The target was an HTH cro/C1-type domain-containing protein from Herpetosiphon: MSKRIFRNNLDEIMWRRKIQVTDLSKLTNISQSRISAIKNNPYINLTSDTIARFCEALGISLADFGDLVEIEENPESKIELAHLTAA

The starting design was an 84-residue minibinder: SVNDRFVEIVDETTATAGILSFAGDKEGLRAVLERGYAEFAELQPEDAIADVEFLRDAALGYVDDPADREMVTEVAAEMIRELQ

Co-folded model of the target and the binder:
Amino acid sequence: MSKRIFRNNLDEIMWRRKIQVTDLSKLTNISQSRISAIKNNPYINLTSDTIARFCEALGISLADFGDLVEIEENPESKIELAHLTAA
Amino acid sequence: SVNDRFVEIVDETTATAGILSFAGDKEGLRAVLERGYAEFAELQPEDAIADVEFLRDAALGYVDDPADREMVTEVAAEMIRELQ
Repeated sequence: MSKRIFRNNLDEIMWRRKIQVTDLSKLTNISQSRISAIKNNPYINLTSDTIARFCEALGISLADFGDLVEIEENPESKIELAHLTAA
Repeated sequence: SVNDRFVEIVDETTATAGILSFAGDKEGLRAVLERGYAEFAELQPEDAIADVEFLRDAALGYVDDPADREMVTEVAAEMIRELQ
């Protein structure tokens, strides 16, 4: 069995555009700490308001901001996902 | 840095919550949530409520059981009431 989860592209977007955490914080009114957590964990659960703030500030579509990716629904995939973000 | 510590708390809390929820460990789950929210309440006091809400939403991404999802929300609400 598989399911789809959201993966955000924020780190890639910031890298490509040379946008720093401090700059994006000013543009979105989202704290630097939260932006750091979001860019370092592409699978982090986000509210629609947060997604909208990023898309508006960056001038991008929802499709640019992230993608649905398939994962196996089992104990190992949840543990692997947590480990990928804990590095 | 504060940002690094913030990321560590998010990663540890969410990963551990997911593991404990999957294992059915209700007492462990409550404990890790209480710890994570309390750490955020101290880390950036001026933003404590917003940070606790952020951690609640992040933890919900790792917890599927309906009762456990209610616990994630309820423990956050308890901390927020203490901060007001």

The site spanned the target's helical stretch from Gln32 to Asn40, the loop carrying Ile44 and Asn45, and the C-terminal region from Pro75 onward. From the binder's first helix, Asn3 hydrogen-bonded to the side chain and backbone of target Ser33, while Phe6 and Val7 lay against Ala37 and its neighbours. From the third helix, Phe54 covered target Arg34, Ala37, Ile38 and Ile44. All structures and binding outcomes here are computed predictions, with no measured affinities behind them. Each mutant was compared with the parent, meaning the best design so far, and every swap was in the binder.

The first mutant combined asparagine 3 to alanine, phenylalanine 6 to leucine and phenylalanine 22 to alanine, and was predicted to impair binding severely. No reliable complex emerged. The swaps removed the amide that bonded to target Ser33 and the rings lying against Ala37 and Pro75, but their effects could not be separated.

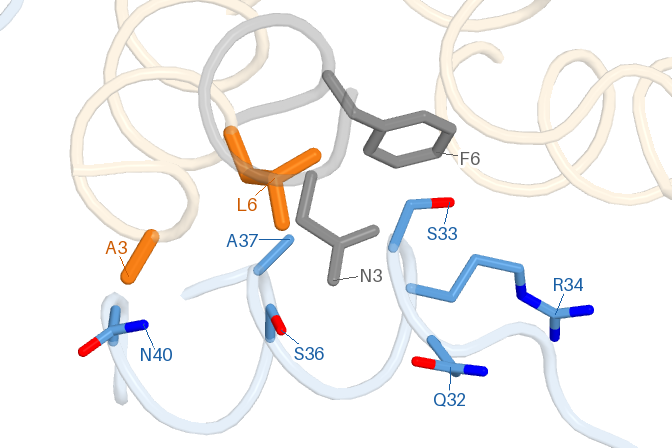
Phenylalanine 6 to leucine and asparagine 3 to alanine near target Gln32, Ser33 and Ala37, with old side chains gray, new ones orange and target residues blue. Here and below, any dashes link polar atoms that lie close in one sampled model; the text goes by what most predictions agree on, which may be fewer bonds.

Asparagine 3 to lysine, on its own, was predicted to impair binding greatly, leaving the binder without a dependable pose. Asn3 had nestled against target Gln32 while bonding to Ser33. A long, charged lysine probably could not reproduce that close polar fit.

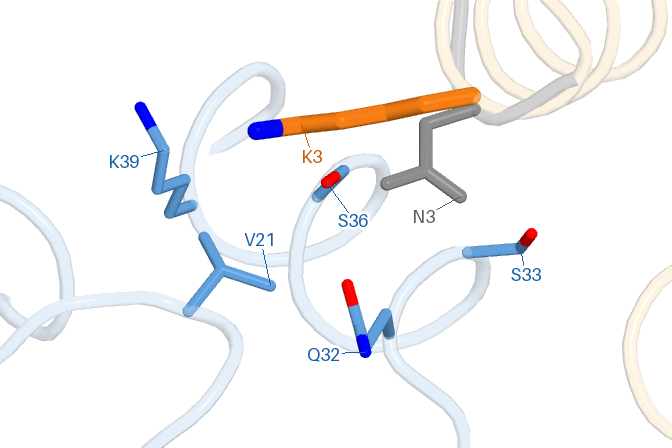
Asparagine 3 to lysine, overlaid on the parent's pose near target Gln32, Ser33 and Ser36.

Aspartate 47 to glutamate left predicted binding about the same. This loop aspartate had no consistent partner, and the longer glutamate only grazed target Arg34.

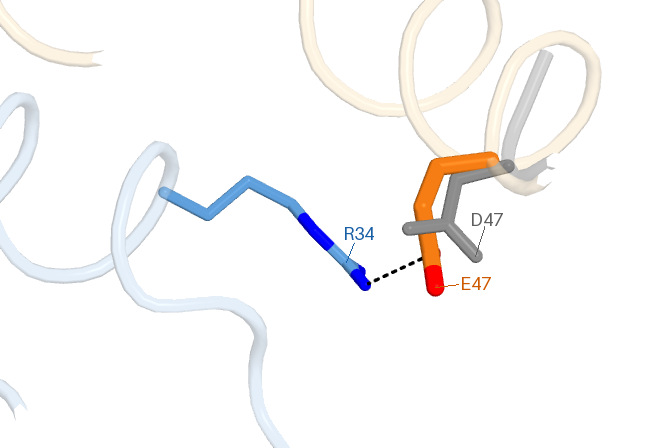
Aspartate 47 to glutamate beside target Arg34.

Valine 2 to isoleucine made no appreciable difference to predicted binding. Either side chain merely brushed target Ser33. Elsewhere, binder Ile19 met target Ile79 and binder Asp64 paired with target Lys3, to no evident benefit.

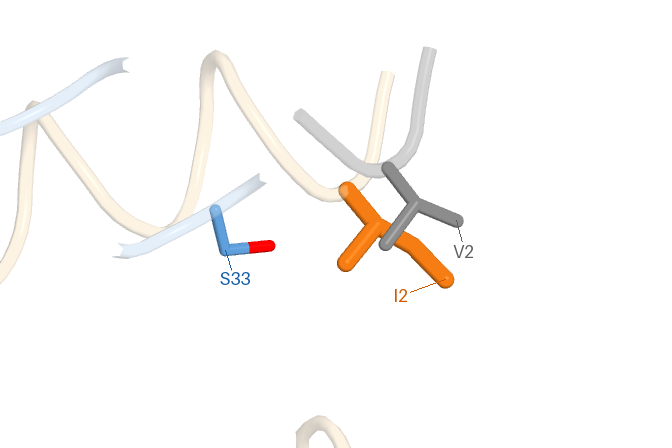
Valine 2 to isoleucine beside target Ser33.

Together, asparagine 3 to phenylalanine, aspartate 51 to leucine and aspartate 64 to methionine were predicted to impair binding heavily, and no credible pose remained. Hydrophobic side chains had replaced the hydrogen-bond partner of target Ser33, an acid near Arg34 and the salt-bridge partner of Lys78. Any of these losses could have contributed.

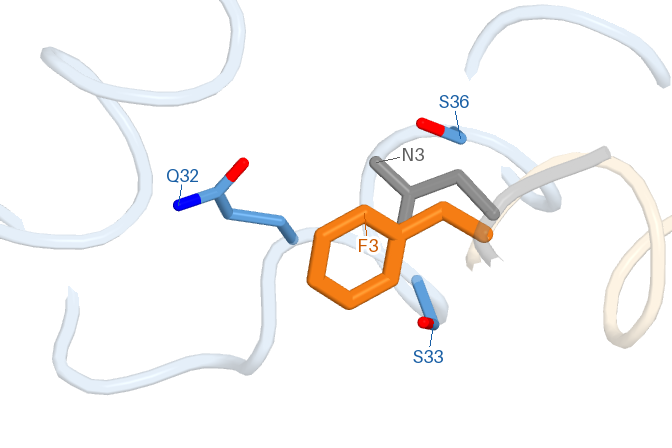
Asparagine 3 to phenylalanine, overlaid on the parent's pose near target Gln32, Ser33 and Ser36.

The next mutant carried valine 2 to leucine, phenylalanine 6 to tyrosine and valine 7 to glutamate. It was predicted to impair binding sharply and could not be placed with confidence. Val2 had been peripheral, but Phe6 and Val7 both covered target Ala37, whose methyl group would plausibly make a poor neighbour for a hydroxyl or carboxylate.

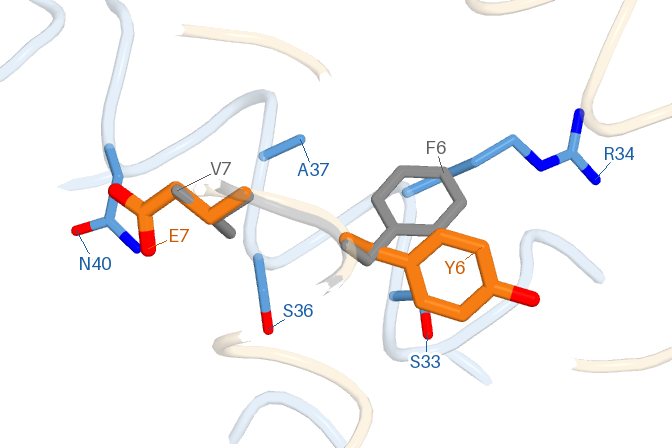
Valine 7 to glutamate and phenylalanine 6 to tyrosine, overlaid on the parent's pose near target Ser33, Ser36 and Ala37.

With phenylalanine 22 to glutamate, predicted binding was essentially unchanged. The glutamate rested against target Pro75 as the ring had, suggesting that this contact did not require an aromatic residue.

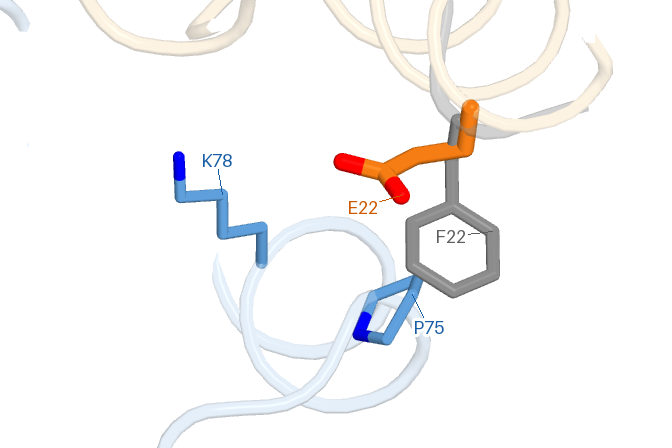
Aromatic-to-acidic swap of phenylalanine 22 to glutamate near target Pro75 and Lys78.

Aspartate 11 to proline was predicted to impair binding. Asp11 had touched target Thr85 and Ala86, and proline kept only Ala86. The binder shifted, bringing its Phe40 and Leu43 against target Ser33 and its Gln44 to the backbone of Gln32, but breaking Asn3's bonds to Ser33 and Phe6's contact with Arg34. Proline lacks a backbone NH and probably distorted the first helix.

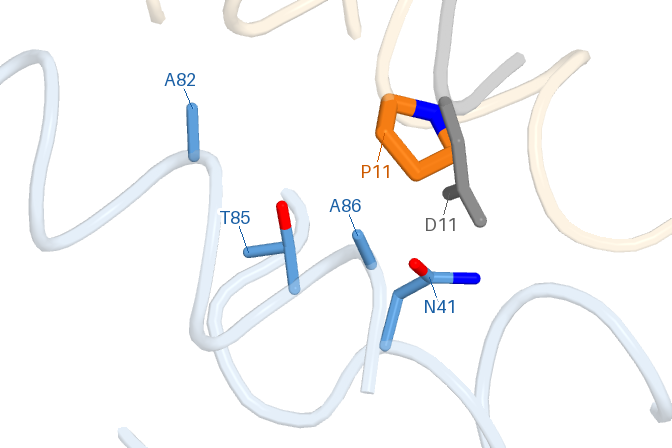
Aspartate 11 to proline near target Thr85 and Ala86.

Changing phenylalanine 54 to histidine was predicted to impair binding drastically, with no trustworthy complex. The phenyl ring had covered target Ala37, Ile38 and Ile44 along with Arg34. A smaller, polar imidazole was presumably a poor match for that largely hydrophobic patch.

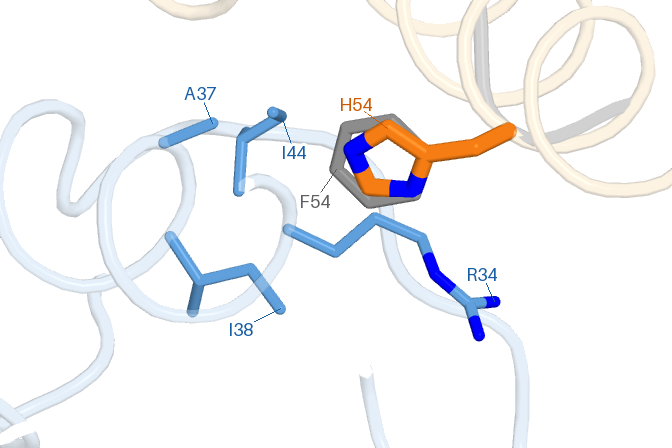
Phenylalanine 54 to histidine, overlaid on the parent's pose near target Arg34, Ala37, Ile38 and Ile44.

Alanine 15 to valine was predicted to improve binding, and this mutant became the parent. Both residues contacted target Ala82, so the extra methyl groups may simply have filled the space there more snugly.

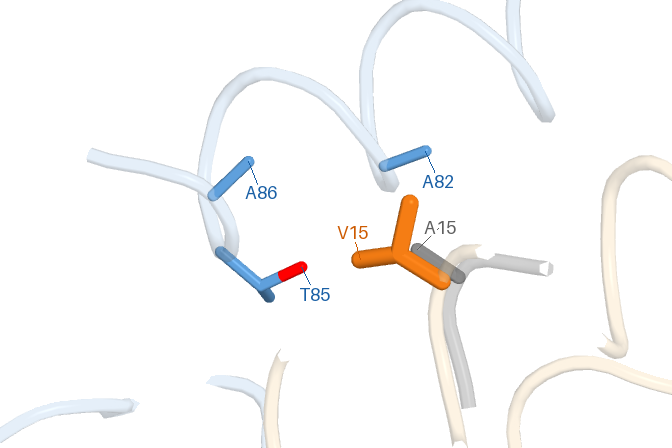
Alanine 15 to valine near target Ala82, Thr85 and Ala86.

Asparagine 3 to arginine, valine 10 to proline and phenylalanine 22 to methionine were jointly predicted to impair binding severely. No convincing pose survived. Val10 had only skimmed target Ala37 and Ile44, and the Pro75 contact had already tolerated a swap, so the likelier causes were losing Asn3 and putting proline inside a helix.

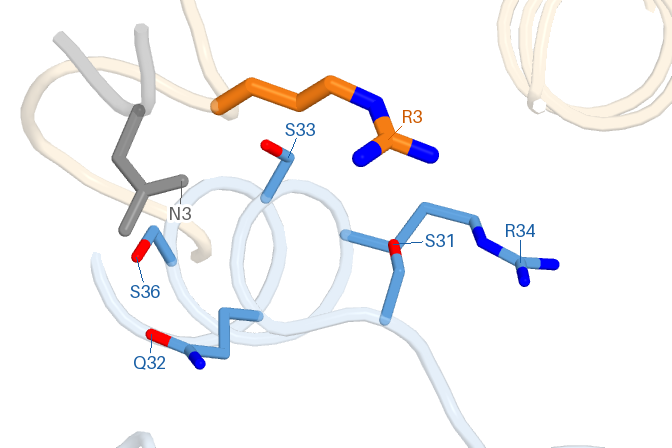
Asparagine 3 to arginine, overlaid on the parent's pose near target Gln32, Ser33 and Arg34.

Phenylalanine 40 to valine was predicted to improve binding and was carried forward alongside Val15. Neither side chain, in the binder's second helix, had a steady hold on the target. Binder Tyr62 shifted its packing from target Thr85 to Ala82, and Asn3 traded its bond to the Ser33 side chain for simple contact. The effect seemed indirect, and the contacts did not clearly explain it.

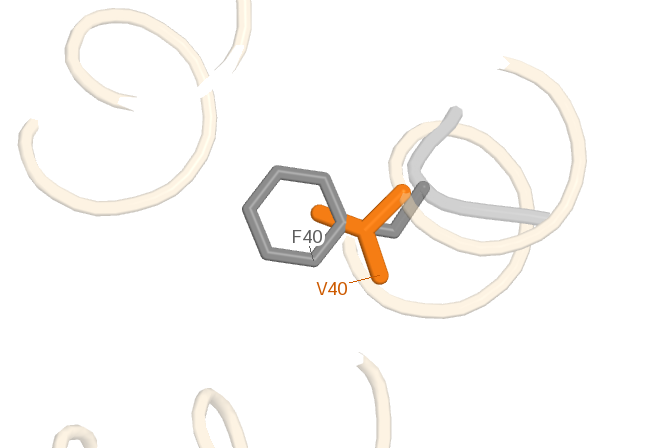
Phenylalanine 40 to valine, with no target residue close enough to draw.

On this parent, aspartate 47 to glutamate was predicted to have little effect on binding. Where aspartate had brushed target Ser31, glutamate formed a salt bridge with Arg34. Competition from water may have offset its value, and the swap was not kept.

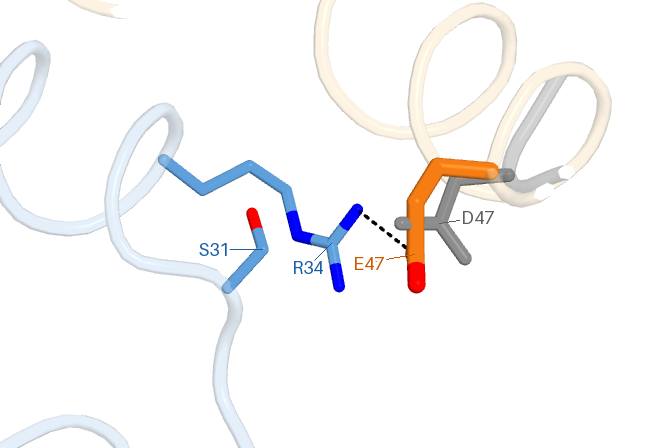
Aspartate 47 to glutamate near target Ser31 and Arg34.

Combining phenylalanine 6 to leucine, aspartate 47 to glutamate and tyrosine 62 to arginine was predicted to impair binding greatly, and the pose became unreliable. Since Glu47 alone had been neutral, suspicion fell on the lost rings. Phe6 had covered target Ser33, Arg34 and Ala37, while Tyr62 had bonded to Asn41 and Thr85 and leaned against Leu81 and Ala82.

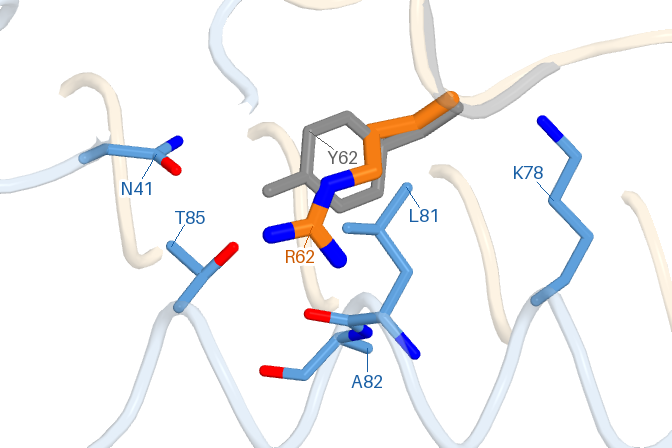
Tyrosine 62 to arginine, overlaid on the parent's pose near target Asn41, Leu81, Ala82 and Thr85.

Alanine 50 to isoleucine was predicted to impair binding, although it turned a glancing contact with target Arg34 into a fuller one. The branched hydrophobe may have crowded the arginine or hindered solvation of its charge.

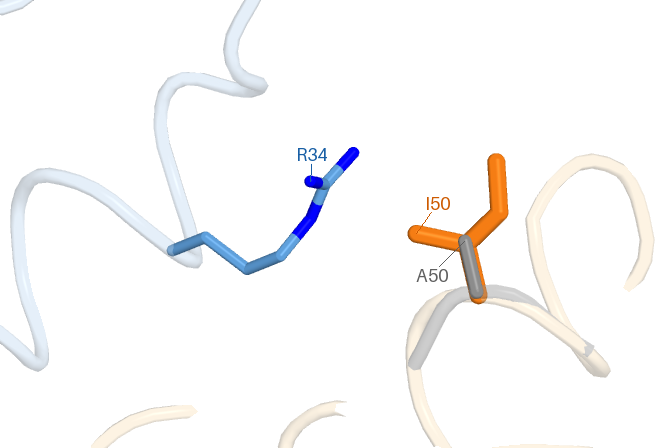
Alanine 50 to isoleucine beside target Arg34.

Shortening glutamine 44 to serine was predicted to impair binding. Gln44 had reached from a binder loop to hydrogen-bond with target Ser33, and serine was apparently too short to do so. Binder Asn3 regained its bond to the Ser33 side chain, but that did not compensate.

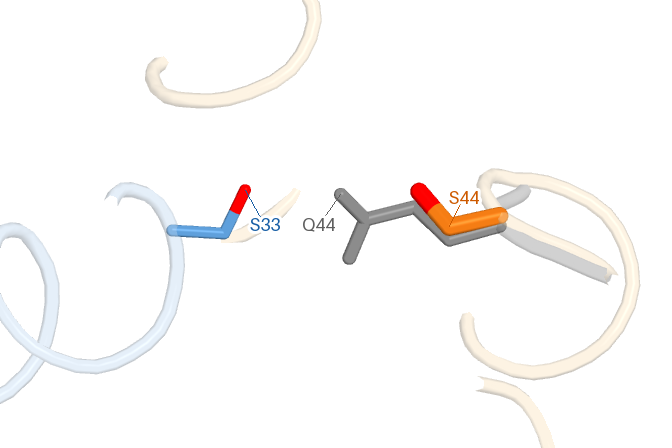
Glutamine 44 to serine beside target Ser33.

Glutamate 8 to arginine, phenylalanine 22 to asparagine and aspartate 47 to glutamate together were predicted to improve binding, and all three were kept. Position 8 had no stable target contact before or after. Asn22 gave up the ring's contact with target Ile79 but stayed against Pro75 and hydrogen-bonded to its backbone, while Glu47 paired with Arg34. Elsewhere, binder Val7 gained target Asn40 and Tyr62 gained Lys78 and Ile79, whereas Val15 left Ala82 and Asp64 lost its bridge to Lys78. The new backbone bond was a plausible contributor, but no single swap could be credited.

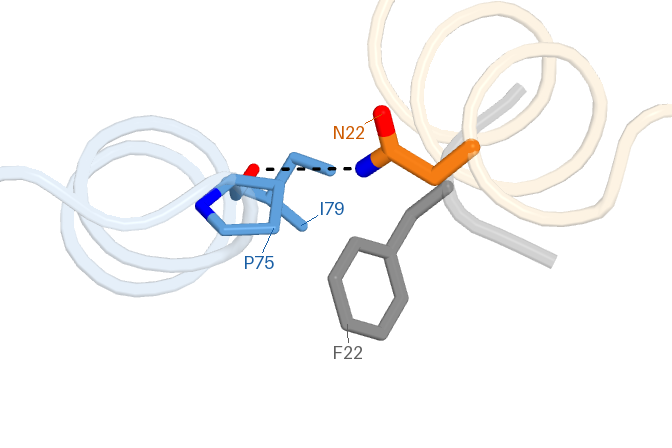
Phenylalanine 22 to asparagine near target Pro75 and Ile79.

That mutant, carrying Arg8, Val15, Asn22, Val40 and Glu47, was the best overall, with a confidently modelled interface and far better predicted binding than the start: SVNDRFVRIVDETTVTAGILSNAGDKEGLRAVLERGYAEVAELQPEEAIADVEFLRDAALGYVDDPADREMVTEVAAEMIRELQ

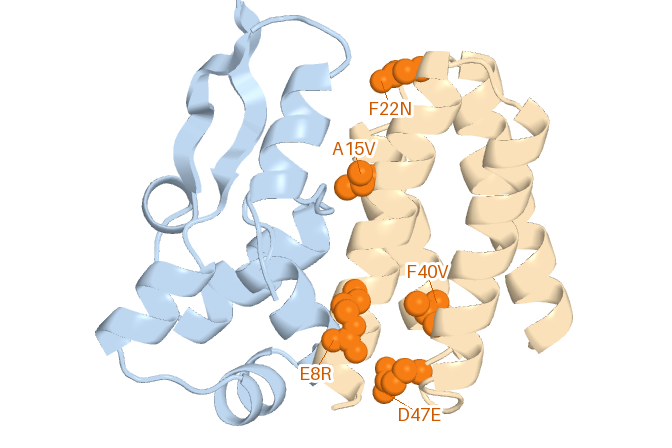
The final complex, with the target pale blue, the binder pale orange and side chains that differ from the start as orange spheres.

For this target, the predictions favored a hydrophobic centre with closely fitted polar edges. Binder Phe54 supplied a nonpolar ring for target Ala37, Ile38 and Ile44, flanked by Phe6 and Val7, although those two were never changed alone. Target Ser33 was best served by amides, a short one at binder position 3 and a longer one at 44. Acids at binder positions 47 and 51 paired with target Arg34, though Glu47 brought no predicted gain by itself.

Along the target's C-terminal region, the favored binder offered aliphatic Val15 and Ile19 to His83 and Ile79, and Tyr62 to bond with Asn41 while covering Lys78 to Ala82. Position 22 accepted polar residues, with asparagine reaching the Pro75 backbone, and away from the interface valine was preferred to phenylalanine at 40. The predictions argued against replacing Asn3, shortening Gln44, making position 54 polar, adding hydrophobic bulk at 50 or putting proline in the first helix.